The site on this bacterial histidinol-phosphatase posed a mixed chemical problem. Built almost entirely of loops, it placed aromatic rings among charged groups, amides and main-chain atoms, so a binder had to cover greasy surface without stranding polar partners. Every verdict on binding here came from a computed assessment of a predicted structure, and nothing was measured.

Target sequence: MIANYHTHTARCHHADGTDREYVEAAIAAGMTTLGFSDHTPQFYPNGFVSNMRMTPEEAPEYVRSIRELAREYQDKIRIYVGFEAEYWPRMFGKLWEYCRELGVDYLILGQHFYDGDNTLYFGSRLEEKEMLTLYVDRVLEALSTGCFSYVAHPDLPNFVGDPAWYSSEMRRLCEGAKKMNVPLEVNMLGFVGHRQYPCERFFKIAREVGNEIVLGCDAHTPKSLSDIESQNALLTFANRLGLSPLPEISLRAV

Starting nanobody: QVQLVESGGGSVQAGGSLRLSCAASGNLSANGELGWFRQAPGKEREGVAALMLAFGNMYYADSVKGRFTVSLDNAKNTVYLQMNSLKPEDTALYYCAATKESYFQGKINADDFDYWGQGTQVTVSA

Co-folded model of the target and the binder:
Amino acid sequence: MIANYHTHTARCHHADGTDREYVEAAIAAGMTTLGFSDHTPQFYPNGFVSNMRMTPEEAPEYVRSIRELAREYQDKIRIYVGFEAEYWPRMFGKLWEYCRELGVDYLILGQHFYDGDNTLYFGSRLEEKEMLTLYVDRVLEALSTGCFSYVAHPDLPNFVGDPAWYSSEMRRLCEGAKKMNVPLEVNMLGFVGHRQYPCERFFKIAREVGNEIVLGCDAHTPKSLSDIESQNALLTFANRLGLSPLPEISLRAV
Amino acid sequence: QVQLVESGGGSVQAGGSLRLSCAASGNLSANGELGWFRQAPGKEREGVAALMLAFGNMYYADSVKGRFTVSLDNAKNTVYLQMNSLKPEDTALYYCAATKESYFQGKINADDFDYWGQGTQVTVSA
């Protein structure tokens, strides 16, 4: 991989390593572009404190740290700073304004939960048709804002219901993303971890629709960025499905 | 196969503290949940706390929020339940449980858990 835009930091409390270690691991793997996209801070109305994301108070230091590394390593690698964001309609407006205040470069859409970190996890075993429809509706609404550079692990849902419903709803997702020119991610973390994503049933639909494809490491440790063997295996998986991943993408400005 | 062994139960006076441990052997799913459940005599088993392994998120029953803390030591493959400000109502047999895959849909549901320990008794006297 020469470009990766999906990289977490220790600030999400389920990743390790220093910001510098991620940069050096990316350089060691021959990457020329690295984007940081940790989980966003959030502004919960009821005093809830999420354990999977930085606080709003930590976010300025996150941006400053990455910008300092971008200057230091400018001769070796291009570095962007952004976030992996949930789209929760009642909370997104304030989050977007805060991301603009922070001066981040980009957002990627990582739709894990319905409406806050303590609600339906879309990666859980989904037996109900309505749960899959909620996911597709939420993703398409998020994309209609124009705020997201790509969809991270679009095949996150572990739907175990009617295959015809899966095909219909996920085709609707793929067609919407195609119409809005938003790439879809084949995710390395899920691939290495043997998760329900990336999955063939989804990407066969994406191939038929003709979606643009991007590879993403979803790195939670610096080693993921230097693991060329796994990166090559992920590319082989994508190529075997008839996908042609973009080597780099154009980011949508915040 | 995952095997779970609880320890740390016992008797304590109201207001006291206990720390439960659950040693896991075998491969926990990186995308699953670890949970603590309890069952008082004559009552249904209820969820107490859970940890999503994918994100490290922690969830608590309303009755224990602010008093109980779940944590994981990856090096020892051990999940803990720190129980503070204990009340007589906390008296129960406490179980550690794990899932094969994620089932989290906004609450801690015993029917979603695949592997169970044998339980450890916690008794809180007035």

Numbering runs sequentially along each chain rather than by an antibody scheme, and all mutations were in the binder. The starting design, which was the first lead, used CDR2 against the target's His14, Asn51 and Phe113, and CDR3 along the target stretch from Asn118 to Arg125.

## Mutant 1: CDR1

With Asn31→Phe, the predicted association with the target deteriorated sharply. The binder's Asn31 had rested against the target's Arg195, but the mutant could not be placed with confidence. A bulky ring may not fit where the small amide sat.

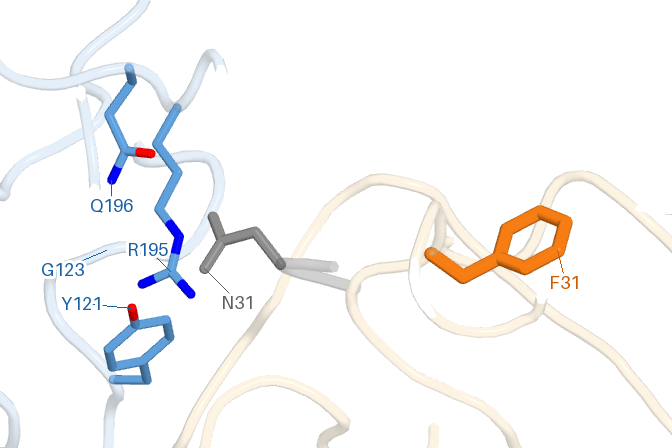
Asn31→Phe laid onto the earlier pose near the target's Arg195 and Gln196, with the old side chain gray, the new one orange and target residues blue. Only one of the repeated predictions is pictured each time, with dashes for its possible hydrogen bonds; the description keeps to bonds found in a majority of the models.

## Mutant 2: CDR2

Introducing Gly56→Arg was predicted to raise binding. The position kept its backbone hydrogen bond to the target's Asn51, and the arginine lay against the target's His14, which the binder's Phe55 ceased to pack against. That exchange did not clearly explain the gain. This mutant became the current lead.

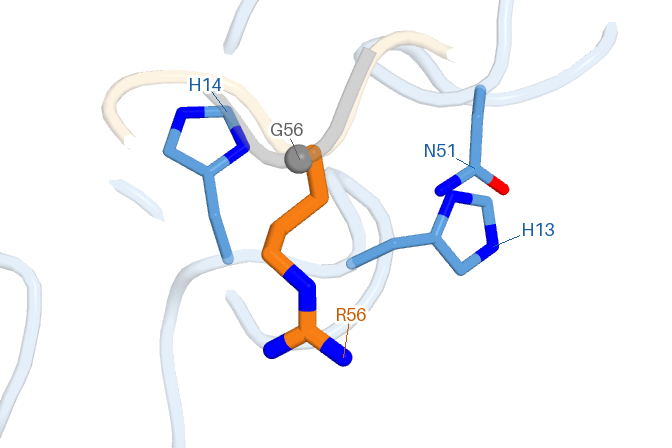
Gly56→Arg with the target's His13, His14 and Asn51.

## Mutant 3: both main loops

Met52→Trp, Glu101→Gln, Ser102→His and Tyr103→Lys gave a much worse predicted binder. Binder residues 101 to 103 had held the target's Arg125 through a salt bridge, a backbone hydrogen bond and packing. All of this vanished as the nanobody took a different pose, with Trp52 against the target's Met52 and Phe113. Losing the acid plausibly mattered, but it was not tested alone.

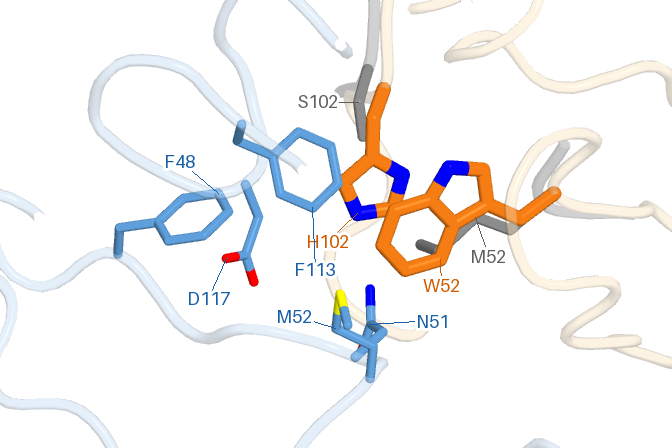
Ser102→His and Met52→Trp, with the old binder laid onto the new pose, near the target's Phe48, Asn51, Met52 and Phe113.

## Mutant 4: CDR2 and CDR3

Per the model, Ala54→Trp, Tyr59→Ser, Ser102→Arg and Gly106→Lys probably impaired recognition severely. No reliable pose emerged. Three small residues at the interface had become large, inviting crowding, and the serine removed a tyrosine that had bonded to the backbone of the target's Asp117.

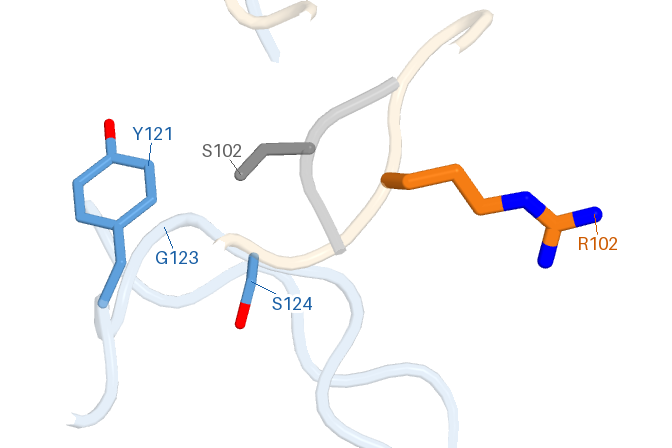
Ser102→Arg laid onto the earlier pose beside the target's Tyr121, Gly123 and Ser124.

## Mutant 5: positions 55, 56 and 105

With Phe55→Met, Arg56→Leu and Gln105→Ile, the modelled association weakened greatly. Met55 lost the ring's packing against the target's Tyr121, and Leu56 lost the backbone bond to the target's Asn51. Ile105 still touched the target's Leu120 but had no polar group to bond with the Arg125 backbone.

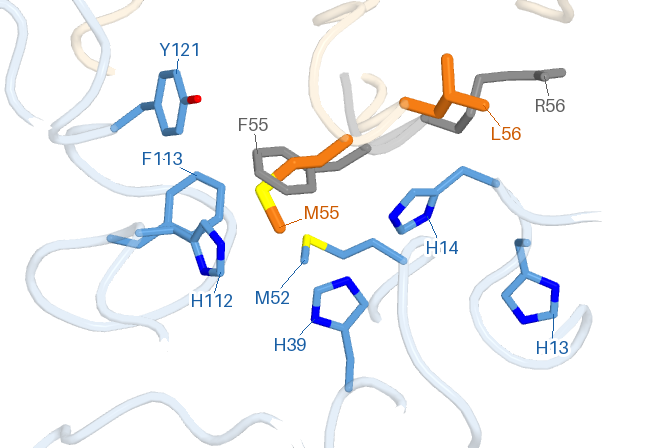
Phe55→Met and Arg56→Leu with the target's His14, Met52, His112, Phe113 and Tyr121.

## Mutant 6: mainly CDR2

Introducing Phe55→Gly, Arg56→Gly, Asn57→Leu and Thr99→Ser lowered predicted binding steeply, leaving no trustworthy pose. The binder's Phe55 had nestled among the target's Met52, His112, Phe113 and Tyr121. Emptying that space while making two neighbors glycine may have both removed packing and loosened the loop.

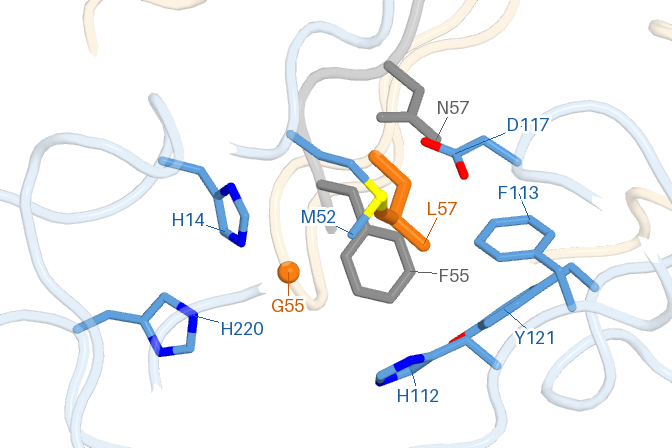
Phe55→Gly and Asn57→Leu with the target's Met52, His112, Phe113 and Tyr121.

## Mutant 7: the CDR3 aromatics and position 54

Ala54→Val, Tyr103→Phe and Phe104→Met produced a far poorer binder in the prediction. The binder's Phe104 had packed against the target's Asn118 and Tyr121 and paired with the Tyr121 backbone, whereas methionine made no lasting contact. Phe103 left the target's Arg125, and the salt bridge from the binder's Glu101 broke. New contacts from Val54 and Asn31 to the target's Tyr121 did not compensate.

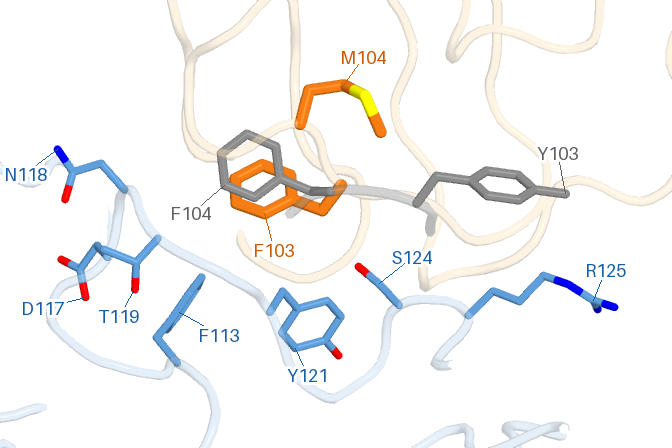
Phe104→Met and Tyr103→Phe with the target's Asn118, Tyr121, Ser124 and Arg125.

## Mutant 8: four CDR2 positions

According to the model, Met52→Leu, Phe55→Glu, Arg56→Gly and Asn57→His probably enhanced recognition. Leu52 preserved the packing on the target's Phe113 and Tyr121. Glu55 still lay against the target's His112 and added a hydrogen bond to Tyr121, while Gly56 kept its backbone bond to the target's Asn51. His57, whose predecessor had packed only on the target's Met52, also reached Phe113 and bonded to Asn118 and the Asp117 backbone.

Some hydrogen bonds elsewhere were lost and others formed, including one from the binder's Gln105 to the Arg125 backbone among the losses. Side chains able both to pack and to bond seemed to suit this mixed surface, though no single mutation could be credited. This became the current lead.

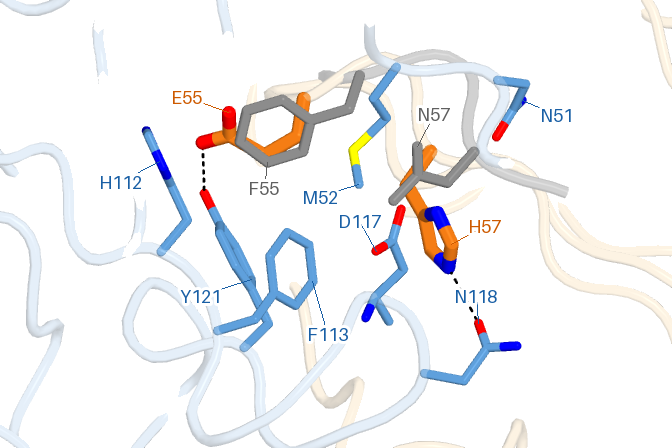
Phe55→Glu and Asn57→His with the target's His112, Phe113, Asp117, Asn118 and Tyr121.

## Mutant 9: CDR1 and CDR3

With Asn31→Tyr, Tyr103→Leu, Phe104→Tyr and Gly106→Leu, the computed association fell off badly. Tyr31 lost the amide's hydrogen bonds to the target's Gly123 and Gln196, and neither leucine engaged the target. Tyr104 still packed along target residues 118 to 121, but gave up Phe113 and the backbone pairing with Tyr121.

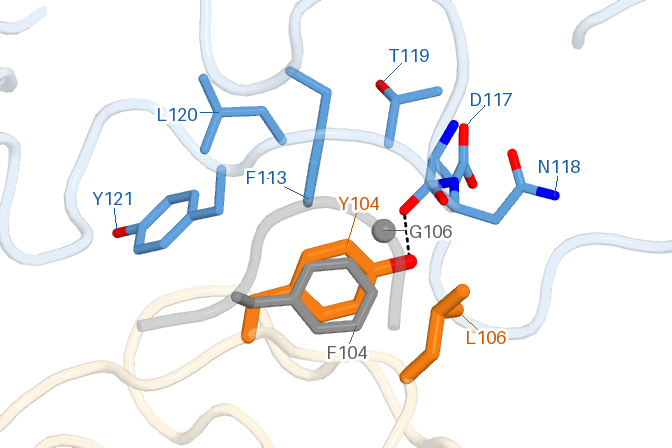
Phe104→Tyr and Gly106→Leu with the target's Phe113 and Asn118 to Tyr121.

## Mutant 10: position 30

Introducing Ala30→Val left predicted binding about intact. The alanine had only grazed the target's Gly193, and the valine reached the target's Arg195. The added contact brought no evident benefit, and the mutation was not kept.

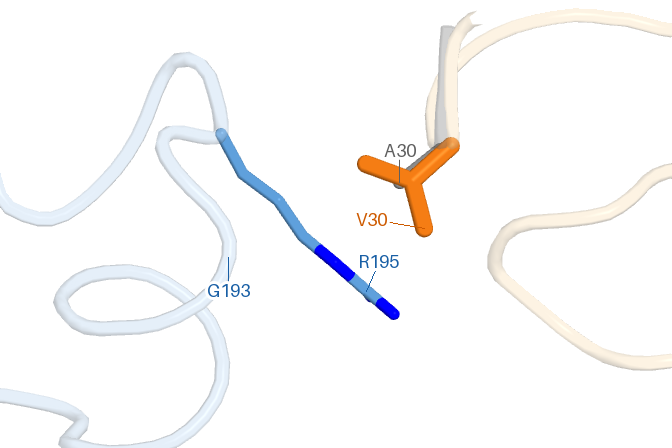
Ala30→Val with the target's Gly193 and Arg195.

## Mutant 11: positions 52, 57 and 109

Leu52→Met, His57→Asn and Asn109→Arg made a worse predicted binder. Met52 packed as leucine had, and position 109 stayed clear of the target. Asn57 kept both hydrogen bonds but lost the ring's packing on the target's Phe113 and Asp117, and the binder's Glu55 lost its bond to the target's Tyr121. The histidine ring may therefore have offered more than polarity.

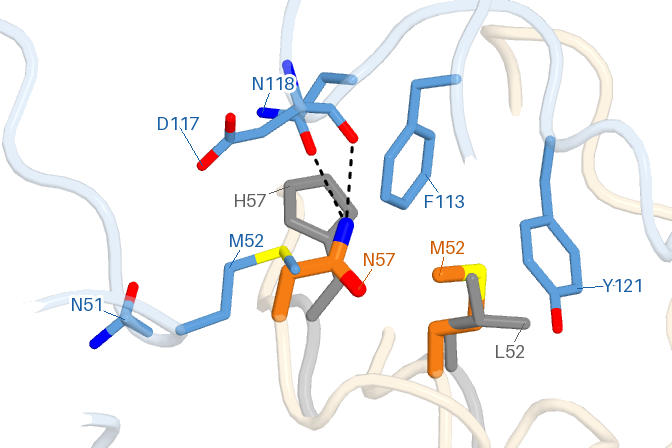
His57→Asn and Leu52→Met with the target's Phe113, Asp117, Asn118 and Tyr121.

## Mutant 12: CDR2 and CDR3

Per the model, Gly56→Asn, Tyr59→Phe, Ser102→Asp and Gly106→Ala probably did heavy damage to recognition. Asn56 and Ala106 gained contacts, and Phe59 still touched the target's Asn118. Asp102, however, lost the serine's packing on the target's Tyr121 and Ser124, and hydrogen bonds to the target's His14, Asn158 and Arg195 disappeared. A charged group may have been unwelcome in the serine's space.

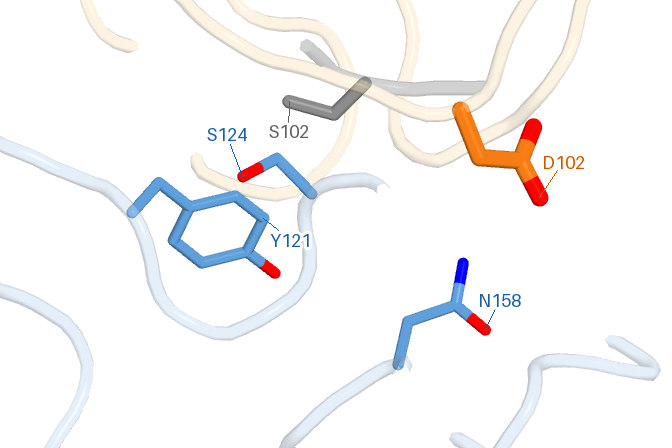
Ser102→Asp with the target's Tyr121, Ser124 and Asn158.

## Mutant 13: position 109

With Asn109→Arg alone, the predicted association seemed to hold. Neither side chain made steady contact with the target, although the binder's Tyr59 slipped off the target's Asn118. The current lead stood, and the decline in mutant 11 now pointed toward its two CDR2 mutations.

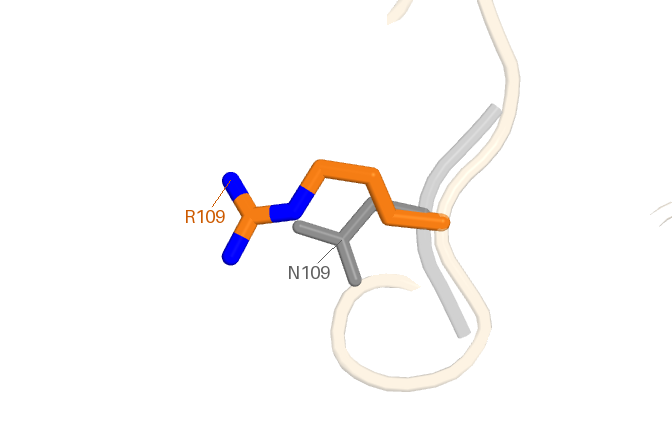
Asn109→Arg, with no target residue close enough to be drawn.

## Mutant 14: positions 58, 103 and 106

Introducing Met58→Leu, Tyr103→Trp and Gly106→Glu was predicted to lower binding drastically. Leu58 and Trp103 retained the contacts with the target's Asn51 and Arg125 respectively, and Glu106 packed on the target's Thr119. The contacts did not explain so large a drop.

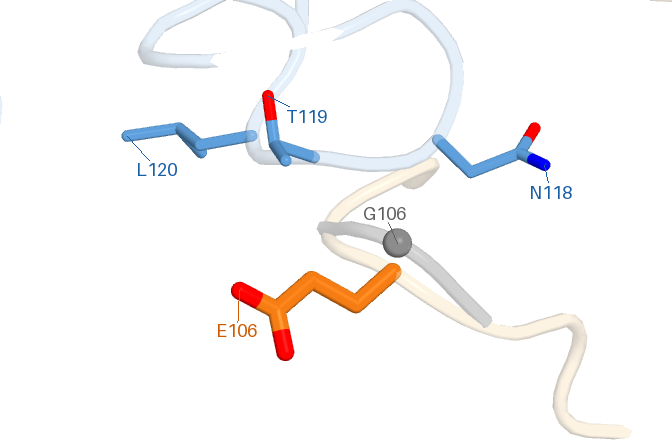
Gly106→Glu with the target's Asn118, Thr119 and Leu120.

## Mutant 15: positions 33, 105 and 109

Glu33→Asp, Gln105→Arg and Asn109→Arg yielded a better predicted binder. Positions 33 and 109 stayed out of contact. In the current lead, Gln105 had packed only on the target's Leu120, while arginine also reached Met131 and restored the hydrogen bond to the Arg125 backbone. Its long chain and polar tip made it the likeliest contributor, though it was not separated from Asp33. All three mutations were carried forward.

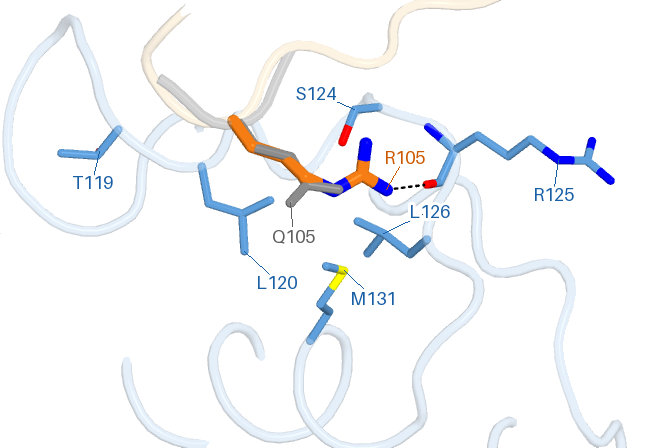
Gln105→Arg with the target's Leu120, Arg125 and Met131.

## Mutant 16: position 52

In the model, Leu52→Phe probably impaired recognition greatly. Leucine had packed on the target's Phe113 and Tyr121, but phenylalanine held neither. The binder's His57 also left Phe113, and Gly56 and Gly106 lost their backbone bonds to the target's Asn51 and Thr119. Since leucine and methionine had both fitted, the rigid ring was probably too bulky.

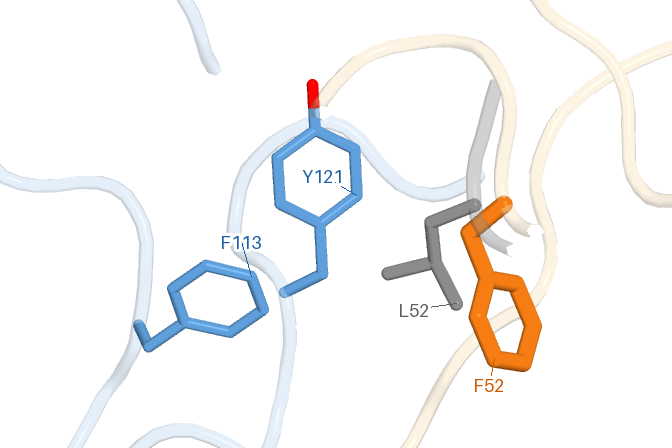
Leu52→Phe with the target's Phe113 and Tyr121.

## Mutant 17: CDR1 and CDR3

With Asn31→Trp, Tyr103→Lys, Phe104→Tyr and Gly106→Asn, the predicted association deteriorated markedly. Trp31 abandoned the target's Arg195 and Gln196, although Lys103 still lay against the target's Arg125. Tyr104 lost the phenylalanine's packing and its backbone pairing with the target's Tyr121, and Asn106 lost the glycine's pairing with the target's Thr119.

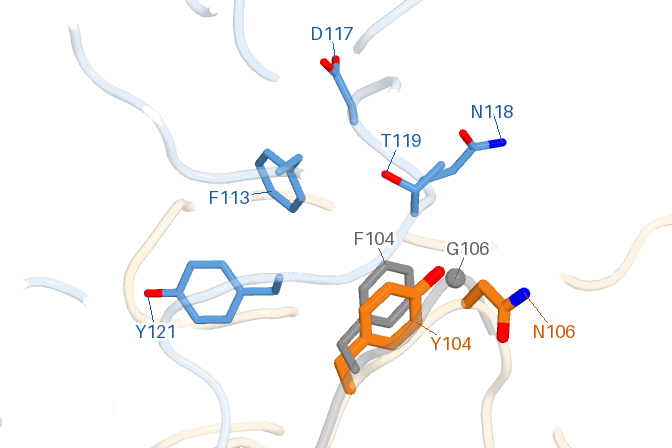
Phe104→Tyr and Gly106→Asn with the target's Phe113, Asn118, Thr119 and Tyr121.

## What the target wants

The best design overall was mutant 15, which had a confidently modelled interface and far better predicted binding than the start. It carried Glu33→Asp, Met52→Leu, Phe55→Glu, Asn57→His, Gln105→Arg and Asn109→Arg.

Final sequence: QVQLVESGGGSVQAGGSLRLSCAASGNLSANGDLGWFRQAPGKEREGVAALLLAEGHMYYADSVKGRFTVSLDNAKNTVYLQMNSLKPEDTALYYCAATKESYFRGKIRADDFDYWGQGTQVTVSA

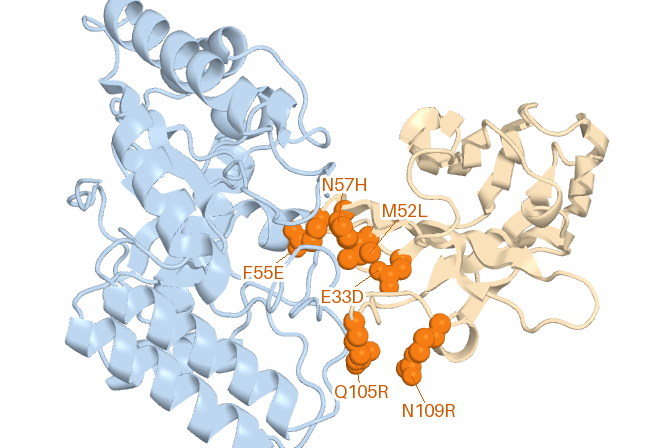
The final complex, with the target pale blue, the binder pale orange and side chains that differ from the start as orange spheres.

In CDR2, the predictions favored an aliphatic residue at 52 against the target's Phe113 and Tyr121, with Glu55 and His57 combining packing and hydrogen bonds. Position 56 offered its backbone to the target's Asn51 with either glycine or arginine.

In CDR3, they favored Glu101, a small Ser102 and Tyr103 around the target's Arg125, Phe104 against Tyr121, and a long, polar-tipped Arg105 reaching Leu120 and Met131. Glycine at 106 allowed backbone pairing with the target's Thr119. Most of this CDR3 evidence came from combined mutations, so the individual preferences remained inferences.

The clearest things to avoid were aromatic rings at binder positions 31 and 52, where a single phenylalanine was enough to cause a large predicted loss. Every mutant that replaced Ser102, Tyr103, Phe104 or Gly106 also fared badly. Overall, the predictions favored side chains that added contacts while leaving the backbone hydrogen bonds to the target's loops in place.